# Substitutions in a minibinder against a Bacillota glycine transferase

The starting design is a largely helical minibinder of 74 residues, and modelling gives it no well-defined position on its target, a glycine transferase from Bacillota. All structures and effects on binding described here come from computational prediction, not from measurement.

Target sequence: MKLGIMQPYFFPYIGYWQLMNAVDKYVIYDDVNFIKGGWINRNRILINGKSQYFNVPMNGASSFKLINEIQINNSEINITKNMKSIYMAYHKAPYFDKVYTLVDEIYKYKTKNLSLFLINSIRHIAKYLGINTEIIISSMLSKNNELKGQDKVIDICKNLKATDYYNAIGGMELYSFDTFQKNGINLSFLKTNEIRYKQFNNEFVPNLSIIDVMMFNSKEEIKIMLNDYNIVNN

Starting design: MKIYTYQDVVDYLNDSPVPESLRSNPELFDAYAEFLLDQVEDAQEEIPDLDMRAFLDKIGDNATNFFTGWLQER

Here is the predicted structure of the unmutated complex.
């Protein structure tokens, strides 16, 4: 059984979905501390041919709180602002109607909890992309929360009876192939290939939110992109 | 209130079981240490008497978030 583990991200880039699609089970790490300046509460979309940040409005974000303890401010005003930003950015895109409807559905889910909002968005987008991977919520999982780093990952793998653990390539600096191997777990890293497609008439802006990918590509094209990566192992 | 420095974070990382690949990449190591110092400084706005090492132990499970962002910016 192949396992991936990742924090919930806001409309994440194609590599996040490649990882989810590559595994049998995907654990959403909702019970680790919130980190400012990352991808949990923001991403980038294309505005006037350039990358711009797009945020989840927050109520007093704190790194002392777990991600599942953070409150969001999805008031009608803030939802309207975010929906307008997507409209103005993408209303001329080939797949705008379908993607805008999807995003509107995501924002109709009323919650004040960051994790619940993000998990709901991830489930909606995974369904849109045709990803059938089982999503597991970390806070509902039996595990040793006194462990840290790769030891905690290995404990989760053992509890779920995983034989293979897949991580984004950025994690190679955090994890030891030897340590995983000694615990009977095959460690692999997913490296996203350079993915290009036609946006508007602008010079291509890479590594934007999945929103951008969905706006400019058919579901069939994205299905190919979901497999356009290399696996790095020992 | 203790004022924590870049070197205090470096000392923390050197006392921690970090992979050799992080230790052997000075640019990435320094970027991660600076990131951790920023998190400590932000946390001290809420708790001036913060125990830095206890706090860093607690947030360390989010290191993948940093390294994912590092790759997307590079």
């Amino acid at each position: 059984m192949k396992l991936g583990i990742m924090q919930p991200y806001f409309f994440p880039y194609i590599g996040y979905w490649q990882l989810m699609n590559a595994v049998d089970k995907y654990v959403i790490y909702d019970d680790v501390n919130f980190i400012k300046g990352g991808w949990i509460n923001r991403n980038r979309i294309l505005i006037n041919g350039k990358s711009q940040y797009f945020n989840v409005p927050m109520n007093g974000a704190s790194s002392f709180k777990l991600i599942n303890e953070i409150q969001i401010n999805n008031s009608e005003i803030n939802i309207t602002k975010n929906m307008k930003s997507i409209y103005m950015a993408y209303h001329k895109a080939p797949y705008f109607d379908k993607v805008y409807t999807l995003v509107d559905e995501i924002y109709k889910y009323k919650t004040k909890n960051l994790s619940l909002f993000l998990i709901n968005s991830i489930r909606h987008i995974a369904k849109y992309l045709g990803i059938n991977t089982e999503i597991i919520i970390s806070s509902m999982l039996s595990k040793n929360n006194e462990l840290k780093g790769q030891d905690k990952v290995i404990d989760i793998c053992k509890n779920l009876k995983a034989t293979d653990y897949y991580n984004a390539i950025g994690g190679m600096e955090l994890y030891s192939f030897d340590t995983f191997q000694k615990n009977g777990i095959n460690l692999s890293f997913l490296k996203t290939n350079e993915i290009r497609y036609k946006q508007f008439n602008n010079e291509f802006v890479p590594n934007l939110s999945i929103i951008d990918v969905m706006m400019f590509n058919s579901k069939e094209e994205i299905k190919i992109m979901l497999n356009d990566y290399n696996i790095v192992n020992n | 209130m203790k004022i924590y420095t870049y070197q205090d974070v470096v000392d923390y990382l050197n006392d921690s079981p970090v992979p050799e690949s992080l230790r052997s990449n000075p640019e990435l190591f320094d970027a991660y240490a600076e990131f951790l110092l920023d998190q400590v400084e932000d946390a001290q706005e809420e708790i001036p008497d913060l125990d830095m090492r206890a706090f860093l132990d607690k947030i360390g499970d989010n290191a993948t978030n940093f390294f994912t962002g590092w790759l997307q910016e590079r």

Each trial is made from, and compared with, the best design at that point, called the parent.

## Trial 1: Phe35 to Tyr, Gln72 to Ala

Predicted affinity falls when the binder's Phe35 is changed to Tyr and its Gln72 to Ala. One substitution adds a hydroxyl to a ring in helix 3, and the other shortens a polar side chain in the C-terminal loop. Neither design can be placed reliably on the target, so contacts offer no explanation. The starting design remains the parent.

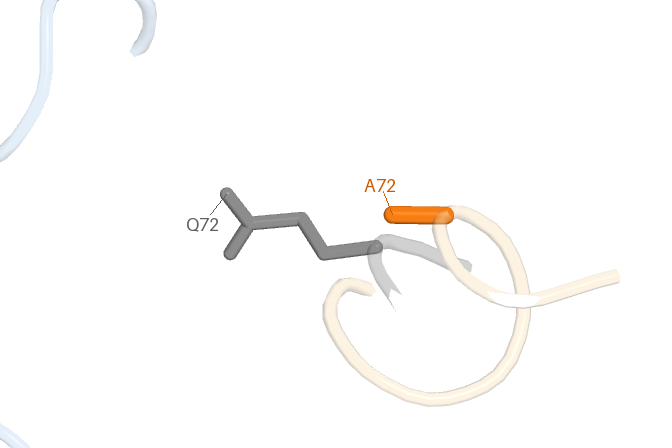
Gln72 to Ala, with the old binder overlaid on the new pose, the old side chain gray and the new one orange; target residues, otherwise blue, are too distant to appear. In every panel, a dashed line is a polar contact in that particular model; a bond that most other predictions lack is treated as absent in the text.

## Trial 2: Asn65 to Trp, Thr68 to Val, Gln72 to Phe, Glu73 to Trp

Changing Asn65 to Trp, Thr68 to Val, Gln72 to Phe and Glu73 to Trp leaves predicted affinity about level. Helix 4 and the loop after it become much more hydrophobic, yet the binder still finds no definite site. Added nonpolar surface appears insufficient here, and the substitutions are dropped.

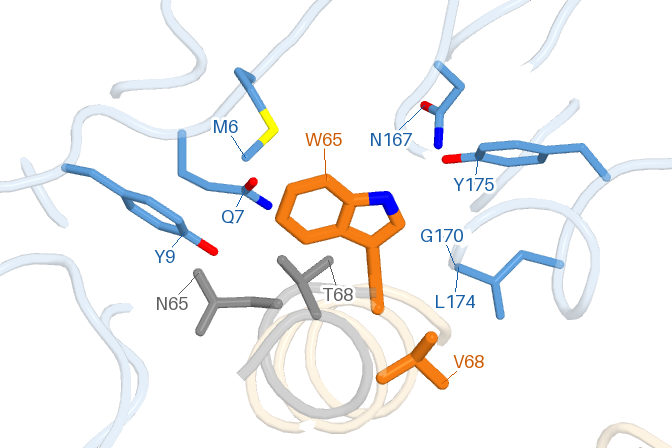
Asn65 to Trp and Thr68 to Val near target Met6, Gln7, Asn167 and Leu174, with the old binder overlaid on the new pose.

## Trial 3: Gln39 to Thr, Asn62 to Asp

Gln39 to Thr with Asn62 to Asp is predicted neither to stabilize nor to destabilize the complex. Unlike the parent, this variant can be located on the target, but its new side chains make only glancing contact: Thr39 in helix 3 with target Ile35 and Ser63, and Asp62 in helix 4 with target Gln7 and Val32. Neither is kept.

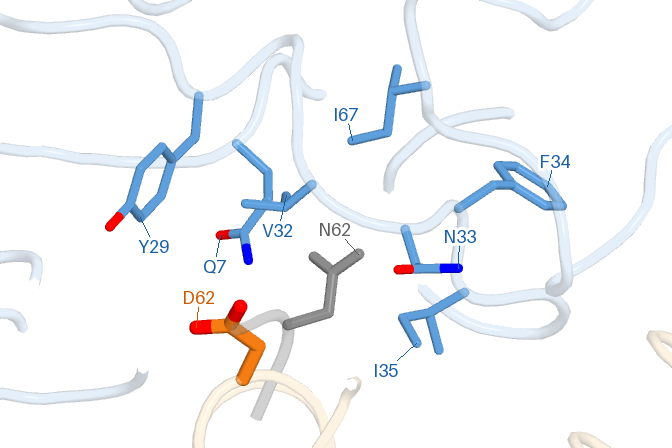
Asn62 to Asp beside target Gln7, Val32, Asn33 and Ile35.

## Trial 4: Gln39 to Trp, Asn62 to Thr, Gly69 to Leu, Gln72 to Tyr

The modelled interface deteriorates with Gln39 to Trp, Asn62 to Thr, Gly69 to Leu and Gln72 to Tyr. The set adds bulk to helix 3 and the C-terminal loop and puts a β-branched residue in helix 4. Placement is uncertain before and after, leaving the cause unresolved, and the parent stands.

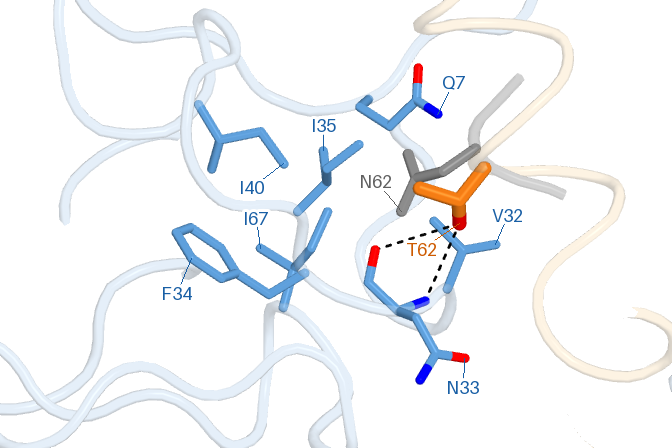
Asn62 to Thr with target Gln7, Val32, Phe34 and Ile35.

## Trial 5: Leu22 to Tyr, Ala43 to Leu

Together, Leu22 to Tyr and Ala43 to Leu are predicted to destabilize the complex. Both enlarge a side chain, in helices 2 and 3 respectively, but there is no dependable binding geometry from which to interpret the loss. The pair is discarded.

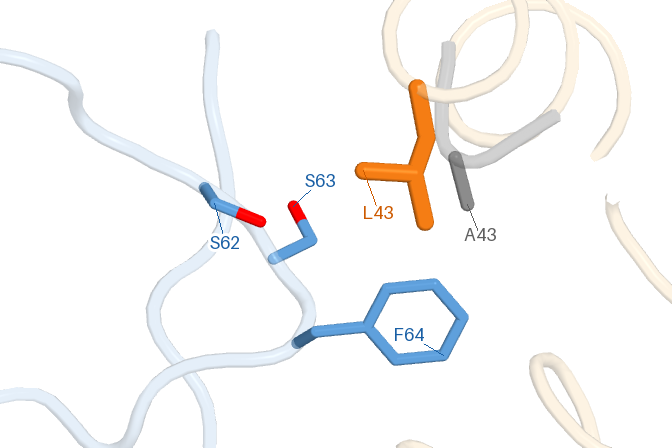
Ala43 to Leu near target Ser62, Ser63 and Phe64.

## Trial 6: Lys58 to Arg, Thr64 to Val

Predicted affinity holds roughly steady after Lys58 to Arg and Thr64 to Val, both in helix 4. Where the parent has no assignable contacts, Arg58 grazes target Asn33, Phe64 and Lys148, and Val64 rests against target Leu174 and Tyr175. A methyl in place of threonine's hydroxyl suits those hydrophobic neighbours, but with no overall gain the parent is unchanged.

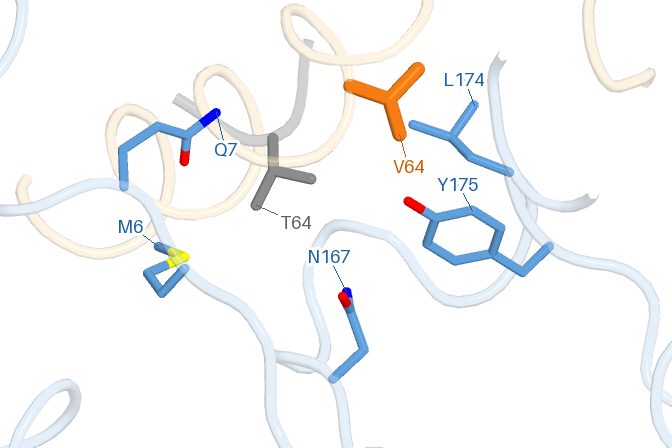
Thr64 to Val with target Asn167, Leu174 and Tyr175.

## Trial 7: Leu28 to Ala, Phe35 to Leu, Lys58 to Tyr, Phe67 to Met

With Leu28 to Ala, Phe35 to Leu, Lys58 to Tyr and Phe67 to Met, predicted affinity falls. Three of these remove hydrophobic bulk from helices 3 and 4, which might loosen the binder's own packing. No reliable target contacts are available for either design, and the set is not retained.

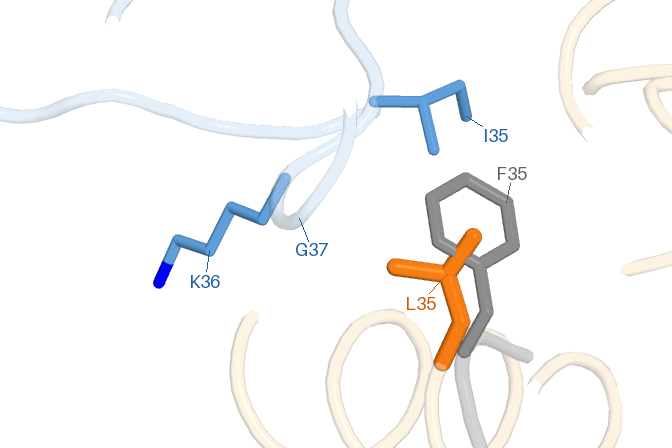
Phe35 to Leu near target Ile35, Lys36 and Gly37, with the old binder overlaid on the new pose.

## Trial 8: Phe67 to Leu, Gln72 to Val

Phe67 to Leu and Gln72 to Val make the modelled interface deteriorate. Helix 4 again loses an aromatic ring, which hints that Phe67 is useful, although it is never changed alone. The binding mode remains undefined, and the starting design continues as parent.

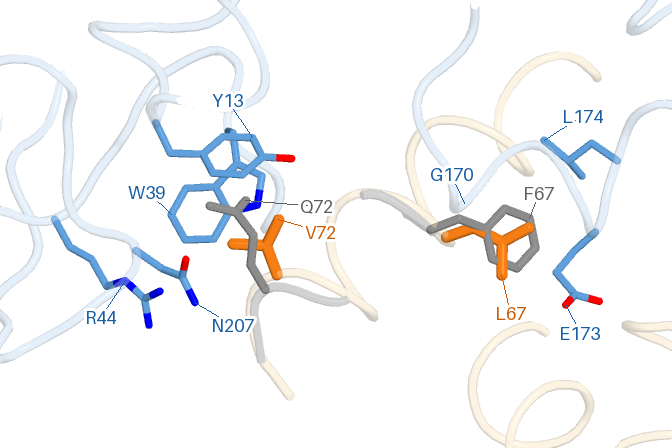
Gln72 to Val and Phe67 to Leu with target Tyr13, Trp39, Leu174 and Asn207.

## Trial 9: Asp57 to Trp, Thr68 to Trp

The modelled interface is about as good as the parent's after Asp57 to Trp and Thr68 to Trp in helix 4. The variant does take up a defined position, with the Trp57 backbone hydrogen-bonding to target Lys148 and Trp68 lying against target Gly170 and Glu173. A backbone bond needs no indole, so the large ring at 57 may add little. Neither substitution is carried forward.

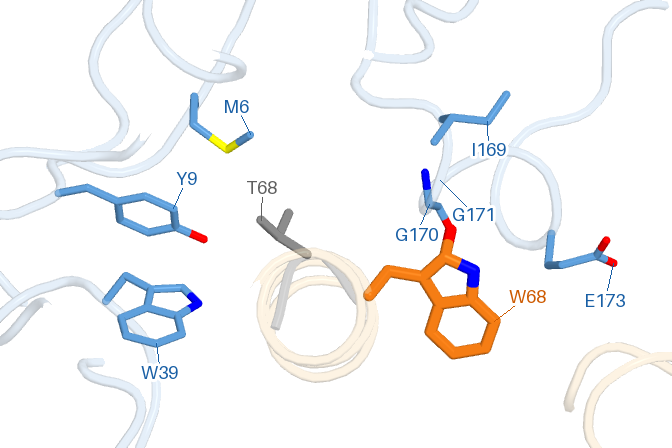
Thr68 to Trp beside target Ile169, Gly170, Gly171 and Glu173.

## Trial 10: Glu46 to Asn, Ala63 to Tyr

Glu46 to Asn and Ala63 to Tyr bring no appreciable change in predicted affinity. Asn46 in helix 3 hydrogen-bonds to target Ser62, and Tyr63 in helix 4 meets target Leu174. These chemically reasonable pairings give no advantage over the unplaced parent, which is retained.

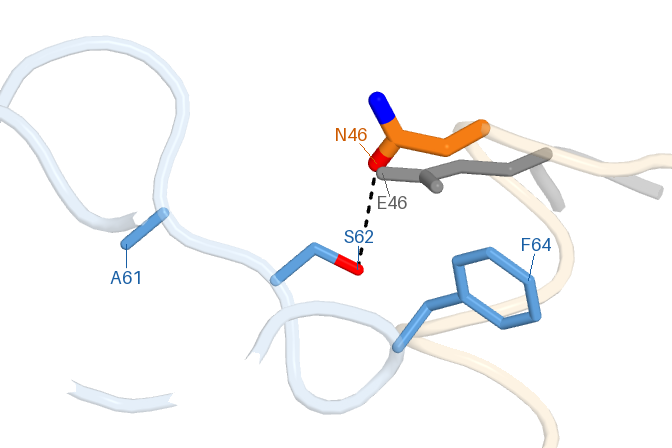
Glu46 to Asn near target Ala61, Ser62 and Phe64.

## Trial 11: Phe66 to Ala, Leu71 to Ala

Predicted affinity rises when Phe66 is changed to Ala and Leu71 to Ala. The previously unplaced binder now settles with Ala66, in helix 4, against target Ile35, while Ala71 in the following loop makes no persistent target contact. Removing bulk may let the helix approach more closely, though the two effects cannot be separated. This variant becomes the parent.

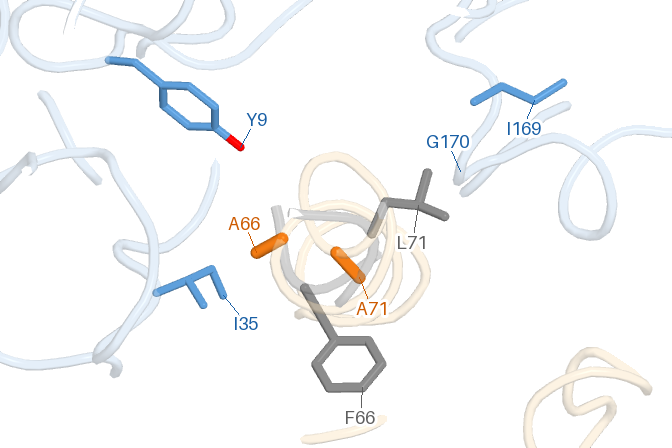
Leu71 to Ala and Phe66 to Ala with target Tyr9, Ile35, Ile169 and Gly170.

## Trial 12: Trp70 to Tyr, Gln72 to Leu

Trp70 to Tyr with Gln72 to Leu is predicted to destabilize the complex severely. In the parent's C-terminal loop, Trp70 nestles among target Met6, Tyr9, Tyr13, Gly15 and Tyr16, and Gln72 brushes target Asn207. The variant loses its defined placement altogether. Tyrosine may fit this largely nonpolar patch less well than tryptophan, or Leu72 may be responsible. Both are rejected.

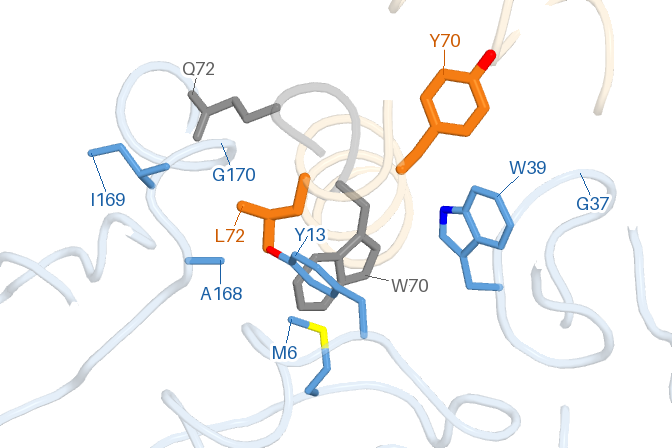
Trp70 to Tyr and Gln72 to Leu near target Met6, Tyr13, Trp39 and Ala168.

## Trial 13: Leu28 to Ile, Asn62 to Ala

With Leu28 to Ile and Asn62 to Ala, the modelled interface improves greatly. In helix 3, Leu28 has no lasting target contact, whereas Ile28 reaches target Glu173. In helix 4, Asn62 lies against target Val32; Ala62 keeps that contact, adds target Asn33 and Ile35, and hydrogen-bonds through its backbone to target Gln7. A small, helix-favoring residue plausibly allows a closer fit.

The binder also shifts. Its Pro19 moves from target Glu173 to Tyr175, and the backbones of its Glu20 and Ser21 give up their bonds to target Glu173. Ser21 instead packs against that glutamate and hydrogen-bonds to its backbone. The gain may stem from either substitution or from this rearrangement, and both substitutions pass into the new parent.

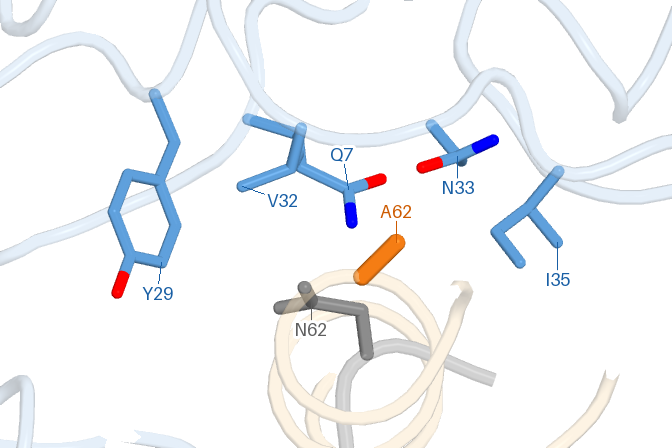
Asn62 to Ala among target Gln7, Tyr29, Val32, Asn33 and Ile35.

## Trial 14: Asn25 to Arg, Tyr32 to Ile, Gln39 to Tyr, Ala63 to Leu

After Asn25 to Arg, Tyr32 to Ile, Gln39 to Tyr and Ala63 to Leu, predicted affinity falls steeply. In the parent, loop residue Asn25 hydrogen-bonds to target Glu173, and Tyr32 in helix 3 contacts target Leu174. Gln39 lies on target Ile35 and bonds to the backbone of target Lys36, while Ala63 just reaches the same isoleucine. The variant has no reliable placement. Replacing the hydrogen-bonding amides with larger groups is one possible cause, but no substitution is isolated, and none is kept.

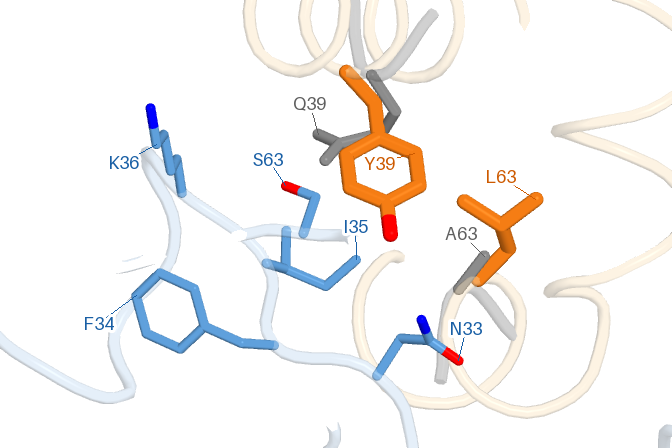
Gln39 to Tyr and Ala63 to Leu with target Asn33, Ile35, Lys36 and Ser63.

## Trial 15: Thr64 to Ile, Thr68 to Ala, Trp70 to Pro, Gln72 to Glu

The combination of Thr64 to Ile, Thr68 to Ala, Trp70 to Pro and Gln72 to Glu is predicted to stabilize the complex. In helix 4, Thr64 contacts target Leu174, and the more hydrophobic Ile64 extends to Tyr175 as well, although binder Pro19 loses touch with that tyrosine. Position 68 trades packing against target Ala168 for backbone hydrogen bonds to target Asn167 and the main chain of Gly171, suggesting a closer approach.

In the loop, Trp70 has had no steady target contact since the binder shifted, whereas the compact, nonpolar Pro70 sits among target Met6, Gly15, Tyr16, Leu19 and Ala168. Glu72 keeps glutamine's contact with target Tyr13 and gains Asn207, while losing target Trp39 and a hydrogen bond to target Asn43. The four substitutions share the credit and are carried forward.

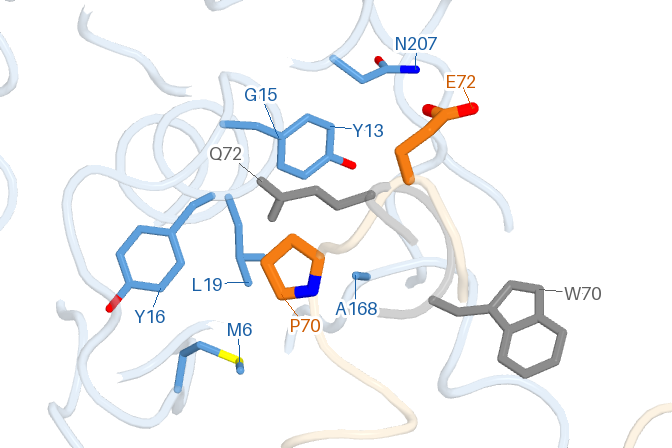
Trp70 to Pro and Gln72 to Glu near target Met6, Tyr13, Tyr16 and Asn207, with the old binder overlaid on the new pose.

## Trial 16: Leu22 to Trp, Ala68 to Thr

On changing Leu22 to Trp and Ala68 to Thr, the modelled interface deteriorates markedly. Trp22 in helix 2 preserves leucine's main-chain bond with target Glu173 and its packing against Glu173 and Leu174. Thr68 keeps the backbone bond to target Asn167, adds a side-chain bond to it, and touches target Gly171, Leu174 and Tyr175. However, the main-chain bond with target Gly171 disappears, and binder Ile28 parts from target Glu173. Either larger residue may hold the surfaces apart, though the contacts do not fully explain so large a loss. The parent is kept.

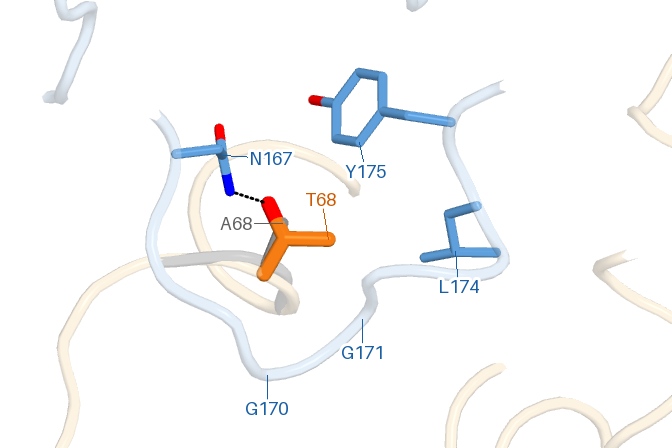
Ala68 to Thr beside target Asn167, Gly171, Leu174 and Tyr175.

## Trial 17: Asn65 to Ala, Ala68 to Asp

When helix 4 carries Asn65 to Ala and Ala68 to Asp, predicted affinity falls sharply. Asn65 hydrogen-bonds to the backbones of target Ile5 and Gln7 and to the Gln7 side chain, while packing against target Met6 and Tyr29. Ala65 cannot make those bonds and merely rests on target Gln7 and Tyr29. Asp68 loses alanine's backbone bonds and only skims target Asn167, Ala168, Gly170 and Gly171, and binder Pro70 withdraws from target Gly15, Leu19 and Ala168. Both the missing amide and a charge in a confined site could contribute. Neither substitution is adopted.

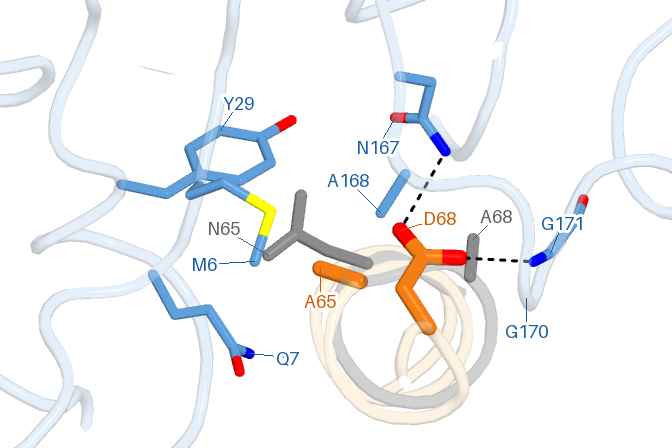
Ala68 to Asp and Asn65 to Ala with target Gln7, Tyr29, Asn167 and Gly171.

## The final design and what the target favors

The best design is that of trial 15, with a confidently modelled interface and predicted affinity far above that of the start. It carries Leu28 to Ile, Asn62 to Ala, Thr64 to Ile, Phe66 to Ala, Thr68 to Ala, Trp70 to Pro, Leu71 to Ala and Gln72 to Glu.

Final sequence: MKIYTYQDVVDYLNDSPVPESLRSNPEIFDAYAEFLLDQVEDAQEEIPDLDMRAFLDKIGDAAINAFAGPAEER

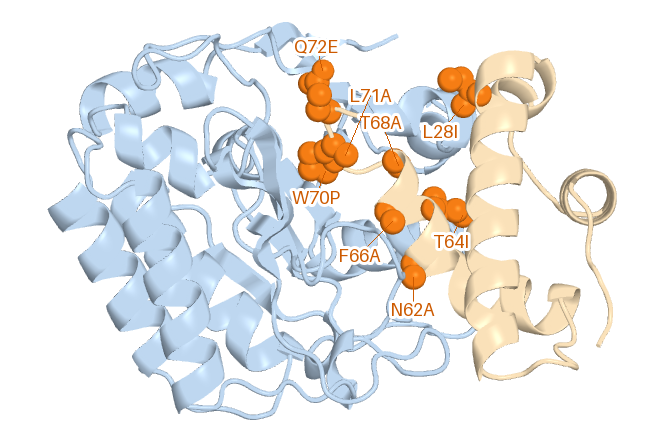
The final complex, with the target pale blue, the binder pale orange and the side chains that differ from the start as orange spheres.

Because substitutions come in groups, preferences at single positions are inferences. The predictions chiefly favor a closely seated helix 4, with small residues at binder positions 62, 66 and 68. Ala62 and Ala66 meet target Ile35, and the backbones of Ala62 and Ala68 hydrogen-bond to the target. Between them, position 65 suits an amide that bonds to target Ile5 and Gln7, while hydrophobic Ile64 and Phe67 cover target Leu174. Beyond the helix, Pro70 occupies the nonpolar patch around target Met6 and Tyr16, which tryptophan fills in an earlier pose.

Around this centre, binder Ser21, Leu22, Asn25 and Ile28 hold target Glu173 through hydrogen bonds and packing, and binder Phe35 and Gln39 flank target Ile35. Nonpolar Ala43, Ile47, Leu50 and Phe55 of the binder gather around target Phe64. Binder Asp61 and Glu73 form salt bridges with target Lys152 and Arg44 respectively, although their contribution is untested in this pose.

Once the binder is seated, the predictions argue against enlarging or charging position 68, enlarging position 22, or replacing the amides at 25, 39 and 65. No trial that introduces an aromatic residue raises predicted affinity, whereas every set that does raise it trims at least one helix 4 side chain to alanine.